The starting design is a nanobody set against a cadherin domain of human protocadherin alpha-9.

Target sequence: QLHYSVPEEAEHGTFVGRIAQDLGLELAELVPRLFQLDSKGRGDLLEVNLQNGILFVNSRIDREELCGRSAECSIHLEVIVDRPLQVFHVDVEVKDINDNPPVF

Starting nanobody: QVQLQESGGGLVQPGGSLRLSCAASGSTSGIKIMGWYRQAPGKQRELVAAINSDGETDYADSVKGRFTISRDNAKNTVYLQMNSLKPEDTAVYYCTALVLGERGKYWGQGTQVTVSS

Structure prediction before any mutation:
Amino acid sequence: QLHYSVPEEAEHGTFVGRIAQDLGLELAELVPRLFQLDSKGRGDLLEVNLQNGILFVNSRIDREELCGRSAECSIHLEVIVDRPLQVFHVDVEVKDINDNPPVF
Amino acid sequence: QVQLQESGGGLVQPGGSLRLSCAASGSTSGIKIMGWYRQAPGKQRELVAAINSDGETDYADSVKGRFTISRDNAKNTVYLQMNSLKPEDTAVYYCTALVLGERGKYWGQGTQVTVSS
């Protein structure tokens, strides 16, 4: 299972991870194997560029809208590929900007 | 383009069985992968089982050995046989389909499965 993180309020185009490489998938096989990312009902936030295998922020992330004031905020993703059928699990933690201030 | 209709949900006692069905209609010739997701109250939905046109299957660890997905390609219908049901299996179950050349999934409206004593 893969784990990534992204800051809250991340803008369109923000790099999240090299998902194809990290899953051991060659770029050339992504299209023929019907690579599909499922965001479990949050389908506008994250996307994969099939030409370079990069998981990126597709829509601006609003942590408060997504998770409210919850201490944990993660986007759970699944990747499905065919031939052979494989399902991979990916978690993207949405970090509160204030979680990065100095800890006193 | 593709419409998915689930059936077979209901109330069952722990240890019991249910069989869910999902019929696809519309532009079905490109369907490559069908599957079942479920969503329990307050939780994100999760993949339960998937099957491709060749009959290869994948299962969530929590249902392996208890649930069986199968597919009738001639009827464009997928089934989920759920045995040894537990209260933890209580959820709305959604049928899905992945179509060649299309991004995203088609989703059914869902069918409720409730496992309680």
């Amino acid at each position: 299972q893969l784990h990534y993180s992204v800051p809250e309020e991340a803008e369109h185009g923000t790099f999240v991870g090299r998902i194809a490489q990290d899953l051991g998938l060659e770029l050339a096989e992504l299209v023929p194997r019907l690579f599909q990312l499922d965001s479990k009902g949050r389908g506008d936030l994250l996307e994969v560029n099939l030409q370079n295998g990069i998981l990126f922020v597709n829509s601006r992330i609003d942590r408060e809208e997504l998770c409210g004031r919850s201490a944990e905020c993660s986007i759970h993703l699944e990747v499905i590929v065919d031939r052979p059928l494989q399902v991979f699990h990916v978690d993207v933690e949405v970090k509160d900007i204030n979680d990065n201030p100095p800890v006193f | 383009q593709v419409q998915l209709q689930e059936s077979g949900g209901g109330l069952v006692q722990p240890g019991g069985s249910l069989r869910l069905s999902c019929a696809a209609s519309g532009s079905t010739s490109g369907i490559k992968i069908m599957g079942w997701y479920r969503q329990a109250p307050g939780k994100q939905r999760e993949l339960v089982a998937a099957i491709n046109s060749d009959g290869e299957t994948d299962y969530a660890d929590s249902v392996k050995g208890r649930f069986t997905i199968s597919r009738d390609n001639a009827k464009n219908t997928v089934y989920l046989q759920m045995n040894s049901l537990k209260p933890e299996d209580t959820a709305v179950y959604y049928c899905t389909a992945l179509v060649l050349g299309e991004r995203g999934k088609y989703w059914g409206q869902g069918t409720q499965v409730t496992v309680s004593s």

Residues are numbered sequentially along each chain, without an antibody numbering scheme. All structures and outcomes here are computer predictions, and none has been measured.

The nanobody meets the target with all three CDRs and part of its framework. In CDR1, K32 lies against target L34, and I33 against target D82 and L85. In CDR2, N52 hydrogen-bonds to target D82, while E56 rests on target P84. CDR3 follows the target strand carrying Q36 and D38, with K105 forming a salt bridge to D38. Framework residues Y37 and L47 reach target E78 and V87, respectively.

Trial 1 applies I51M+N52H+T57M+K105N to the starting design, and computed binding goes down sharply. Binder I51 and T57 only graze target L85, but the other two changes replace polar partners of the target's acids: N52 at D82 and K105 at D38. Asparagine cannot form lysine's salt bridge, which may matter. The variant has no reliable pose, however, and the changes cannot be separated.

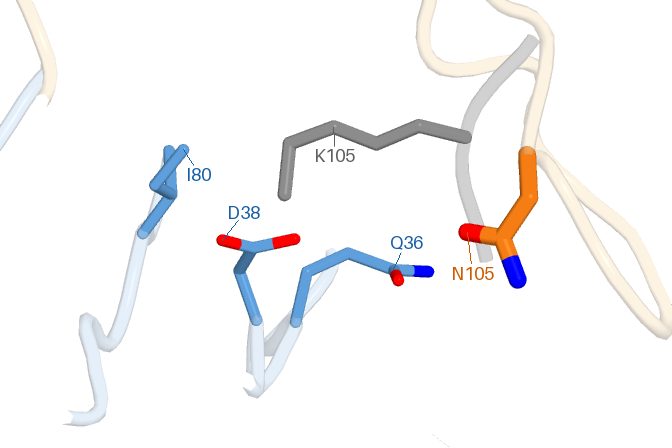
K105N overlaid on the earlier pose near target Q36, D38 and I80, with the old side chain gray, the new one orange and target residues blue. Dashes in these pictures mark polar contacts in a single prediction; the discussion ignores those that don't recur across predictions.

Trial 2, E56Y+L100S, is computed to be strongly unfavorable. Binder E56 sits near the like charge of target D82, but it also touches P84 and hydrogen-bonds to the backbone of L85. In CDR3, L100 leans on target L34. A ring may fit poorly at the first site, and serine offers little nonpolar surface at the second, though no dependable pose emerges to check either idea.

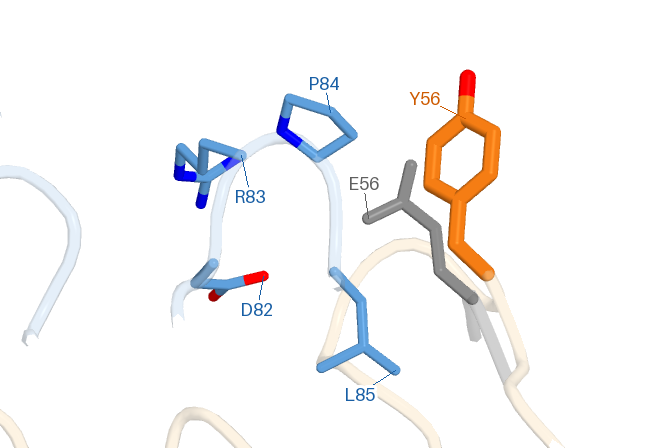
E56Y beside target D82, R83, P84 and L85.

Trial 3 makes the single change K32R, and computed binding goes up. Arginine keeps the lysine's contact with target L34 and adds a salt bridge to target D82. Its long stem can lie along a leucine while its broad, charged tip reaches a carboxylate, which probably explains the gain. This variant becomes the current lead, and in its pose binder D54 also pairs with target R83.

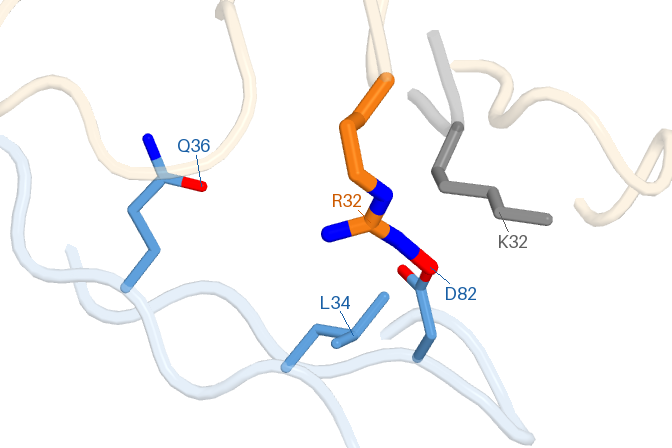
K32R with target L34, Q36 and D82.

In trial 4, T28I+R32L+E102W+R103N sends computed binding far down. Binder position 28 makes no lasting contact before or after. Leucine at 32 still touches target L34 but cannot pair with D82. In CDR3, W102 loses the backbone hydrogen bond to target Q36, and N103 gives up a salt bridge to target E47. The D54 bridge to target R83 also goes. New framework hydrogen bonds to target D38 and E78 apparently do not make up for these losses.

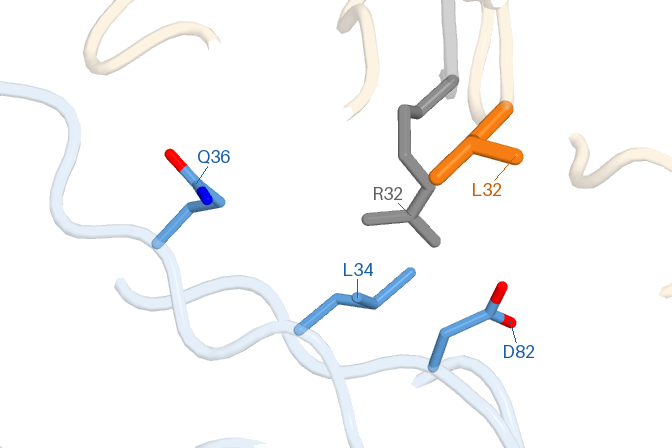
R32L with target L34, Q36 and D82.

Trial 5 tests E56D, and computed binding is essentially unchanged. The shorter acid draws away from target D82, gives up the hydrogen bond to the L85 backbone and only brushes P84 and L85. Meanwhile, binder R32 gains hydrogen bonds to target Q36 and the L34 backbone, and D54 loses its bridge to target R83. Gains and losses may simply cancel, and the current lead stays.

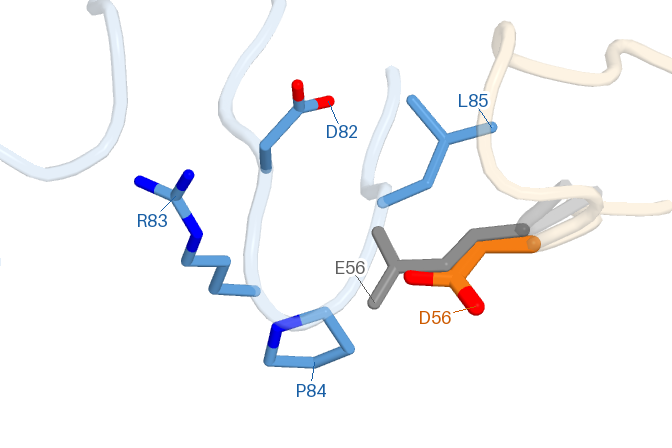
E56D next to target D82, R83, P84 and L85.

With R32N in trial 6, computed binding goes down. Asparagine still touches target L34 and hydrogen-bonds to D82, but a neutral partner has replaced the charged one, and the bridge from binder D54 to target R83 disappears. The comparison suggests that D82 is better served by a salt bridge from this position, with enough reach to form it.

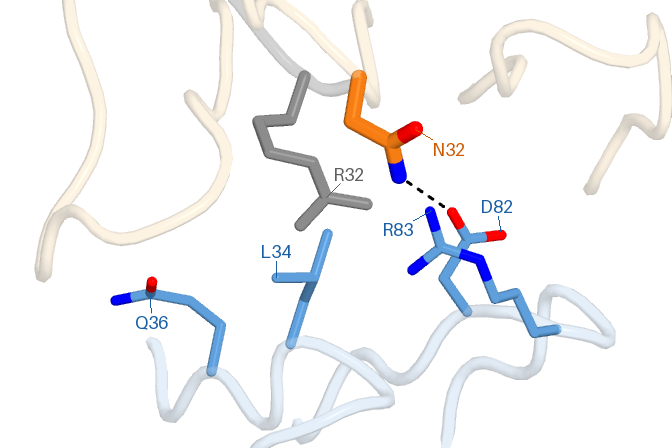
R32N among target L34, Q36, D82 and R83.

Trial 7, E56I+D58Y, leaves computed binding about level. Isoleucine trades the glutamate's backbone hydrogen bond and nearby like charge for nonpolar contact with target L85. Tyrosine, where aspartate had only a light touch, settles against target V87 and hydrogen-bonds to H89. The framework picks up contacts too, while binder D54 loses target R83. A longer list of contacts need not mean a better prediction, and neither change is kept.

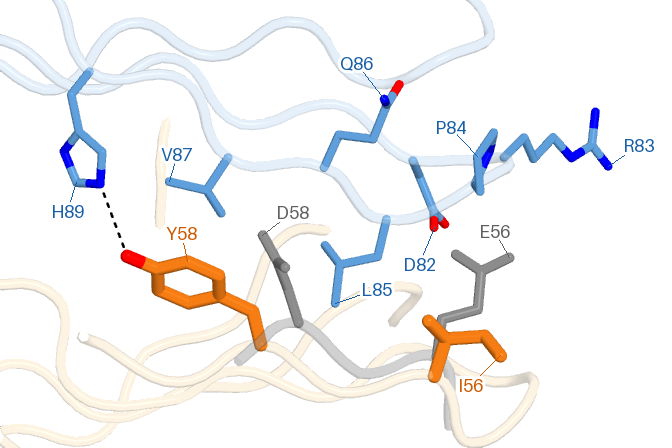
E56I+D58Y along target D82 through V87, with H89.

Trial 8 combines D54Y+V99T+G104H+K105E and is computed to be very unfavorable. Binder V99 and G104 have no stable contacts in the current lead, whereas D54 pairs with target R83 and K105 with target D38. Both pairings are removed, and glutamate at 105 would face another acid. Repulsion is a plausible cause, but with several changes and no trustworthy pose it remains an inference.

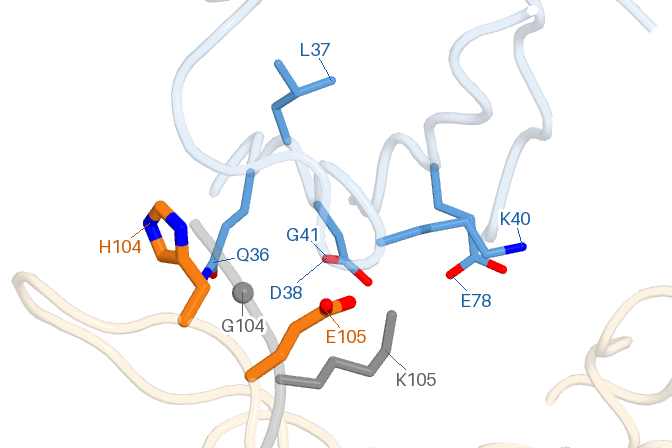
G104H+K105E overlaid on the earlier pose, near target Q36, D38, K40 and E78.

In trial 9, N52R alone makes computed binding drop steeply. Binder N52 fits against target D82 and hydrogen-bonds to it. Arginine might seem a natural partner for that acid, yet the variant finds no convincing pose. The likely lesson is that the site suits a compact polar group, and that a complementary charge cannot rescue a side chain of the wrong size.

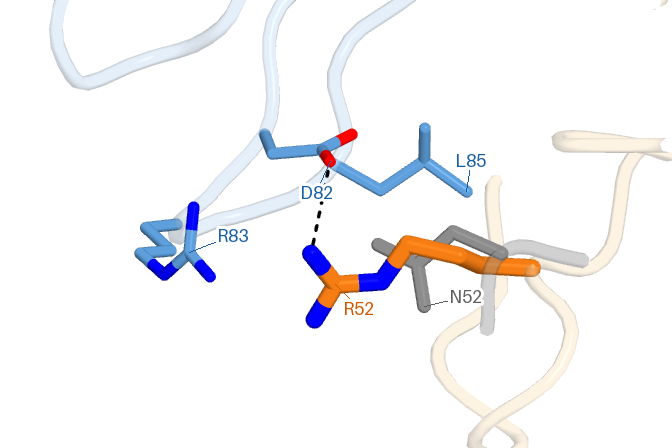
N52R near target D82, R83 and L85.

For trial 10, N52Y+L98I, computed binding again goes far down, and the pose is uncertain. Tyrosine puts a large ring where the small amide meets target D82. Isoleucine moves the branch point of binder residue 98, which lies against target Q36. The result fits a tight site at 52, although a cost from L98I cannot be excluded.

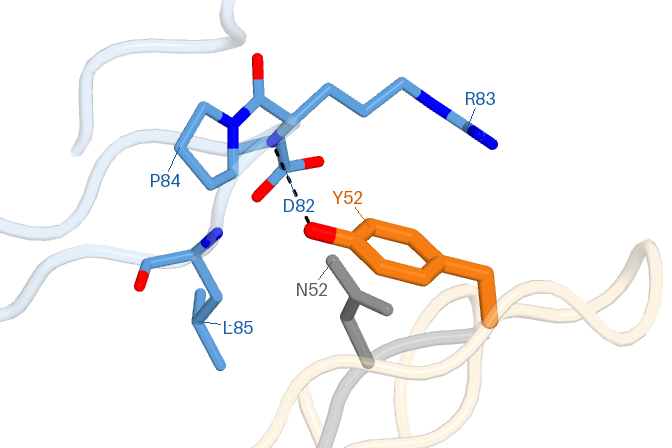
N52Y near target D82, R83, P84 and L85.

Trial 11 introduces R32P+I33Y+E56Q+G104S, a set computed to be heavily unfavorable. Proline removes the salt bridge to target D82 and constrains the CDR1 backbone, while tyrosine adds bulk where I33 meets target L85. E56Q neutralizes an acid near target D82, and G104S alters a residue with no regular contact. The CDR1 changes are reasonable suspects, but no reliable pose is available to confirm this.

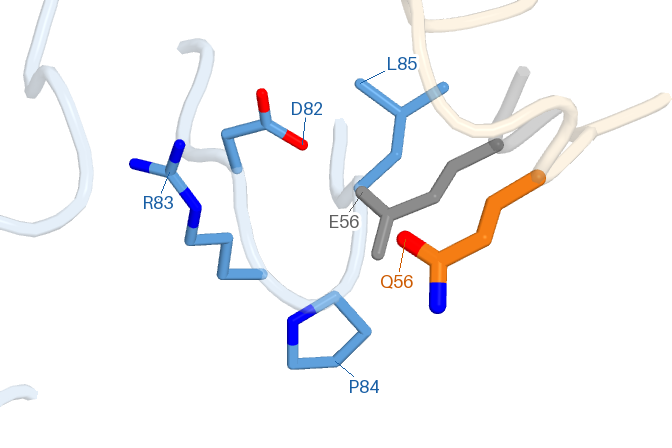
E56Q beside target D82, R83, P84 and L85.

Trial 12 is G101P, and computed binding goes down. Neither residue holds a contact with the target, so the direct contacts do not explain the result. Elsewhere, binder Q44 gains hydrogen bonds to the target backbone at S74 and H76, L98 reaches target L34, and D54 loses target R83. Proline may restrict the shape of CDR3.

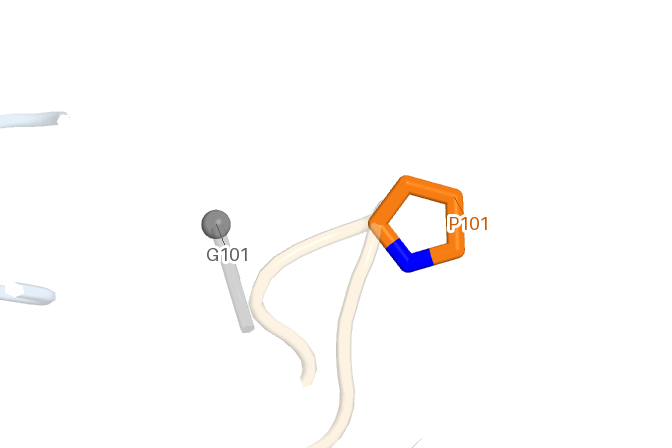
G101P, with the old binder overlaid on the new pose and no target residue near enough to draw.

Under A50R+N52P+D54E+R103K in trial 13, computed binding falls a long way, leaving no credible pose. Arginine replaces a small alanine at the edge of target L85, and proline removes the amide that bonds to target D82. The other two changes keep their charges but alter the geometry offered to target R83 and E47. No single change is isolated, though this is another loss involving binder N52.

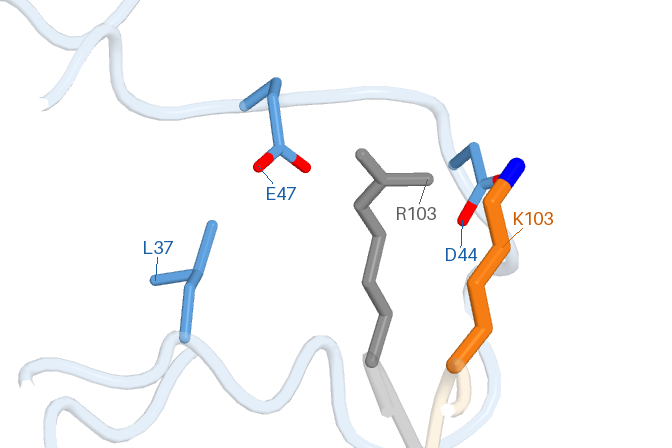
R103K overlaid on the earlier pose, with target L37, D44 and E47.

Trial 14, V99F, is computed to be unfavorable. The valine has no persistent contact, and the larger ring only skims target L34. Binder L47 gains a backbone hydrogen bond to target E78, but K105 loses its salt bridge to target D38. The added bulk may shift CDR3, costing an ionic pair for very little new packing.

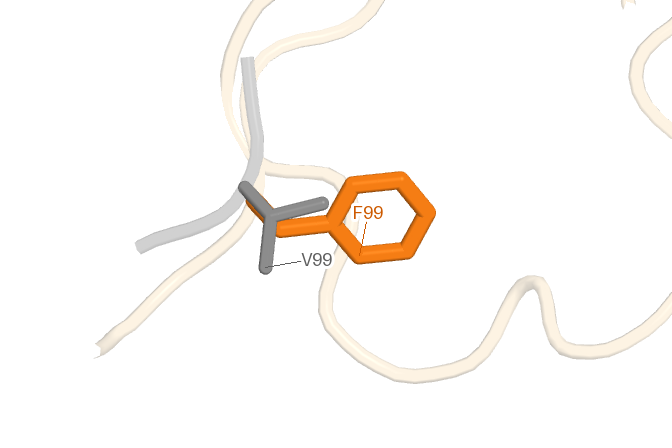
V99F, with the old binder overlaid on the new pose and no target residue within drawing range.

Trial 15 tries G101F, and computed binding holds roughly steady. Phenylalanine makes a glancing contact with target L34 where glycine made none, and binder R103 comes against target L50. Position 101 thus seems to have room for bulk, so the earlier cost of proline more likely reflects its backbone constraint. The current lead still carries only K32R.

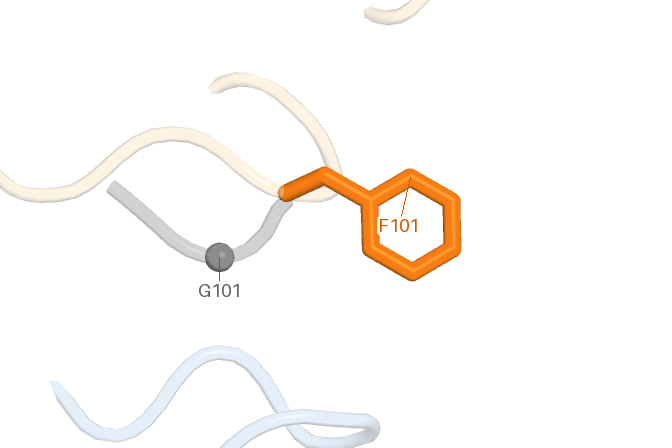
G101F, with the old binder overlaid on the new pose and no target residue close enough to show.

In trial 16, I33V+E56D, computed binding goes up. Valine only lightly touches target I80 and L85, whereas isoleucine sat against L85, and D56 again withdraws from target D82. Binder R32 gains hydrogen bonds to target Q36 and the L34 backbone and now rests on I80, while D54 loses target R83. Since E56D alone was neutral and brought the same hydrogen bonds, the gain points to I33V, alone or together with E56D. The smaller side chain may let R32 settle closer. Both changes join the current lead.

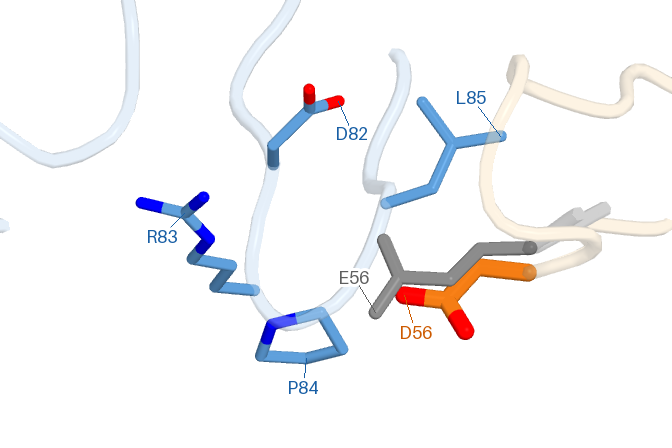
E56D with target D82, R83, P84 and L85.

Trial 17, S53R+L100R+R103N+G104H, is computed to be favorable. Binder position 53 stays out of steady contact. R100 lies on target L34, where the leucine in the current lead only brushed Q36. N103 gives up the salt bridge to target E47, but extends its backbone-to-backbone hydrogen bonding from target S39 to K40 and G41, and touches G43. H104 rests on target K40, where glycine merely grazed D38. Binder R32 loses its contact with target I80, and N52 its contact with L85.

A closer fit of CDR3 to this target loop may explain the gain, though no change earns the credit alone. R103N and G104H each appeared earlier in unfavorable sets, so a losing combination does not condemn all its members. All four changes are kept.

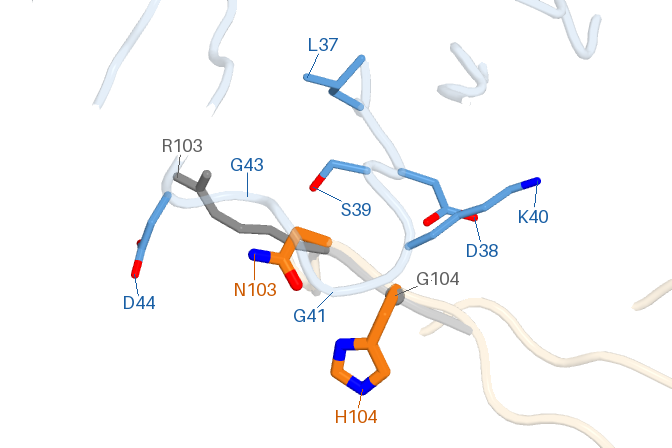
R103N+G104H along target L37 through G41, with G43 and D44.

The best design overall carries K32R+I33V+S53R+E56D+L100R+R103N+G104H. Its computed binding is far above that of the start, and its interface is predicted with confidence.

Final nanobody: QVQLQESGGGLVQPGGSLRLSCAASGSTSGIRVMGWYRQAPGKQRELVAAINRDGDTDYADSVKGRFTISRDNAKNTVYLQMNSLKPEDTAVYYCTALVRGENHKYWGQGTQVTVSS

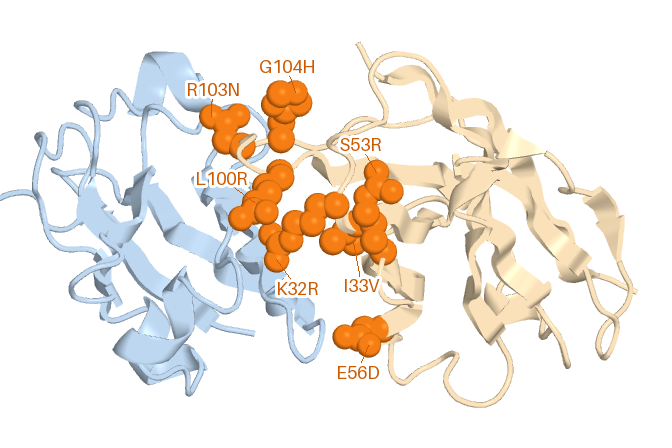
The final complex, with the target pale blue, the binder pale orange and side chains that differ from the start as orange spheres.

Against this target, the predictions favor well-fitted partners for its acids. Target D82 is best met by arginine at binder position 32, which also engages L34 and Q36, and by a compact asparagine at 52. Target D38 and E78 pair with lysine at 105, and E78 also bonds to Y37. The target's I80, L85 and V87 take modest side chains, from binder L98, D58 and L47 respectively, and valine is favored at 33 when 56 is aspartate. In CDR3, the favored arrangement has backbone hydrogen bonds to target Q36 and the S39 to G41 loop, with R100 on L34 and H104 on K40. Salt bridges to target R83 and E47 appear dispensable.

The predictions argue against a shorter, uncharged residue at binder position 32, bulk at 52 or 99, and proline at 101. They also caution against removing the positive charge at 105, although that was tested only alongside other changes.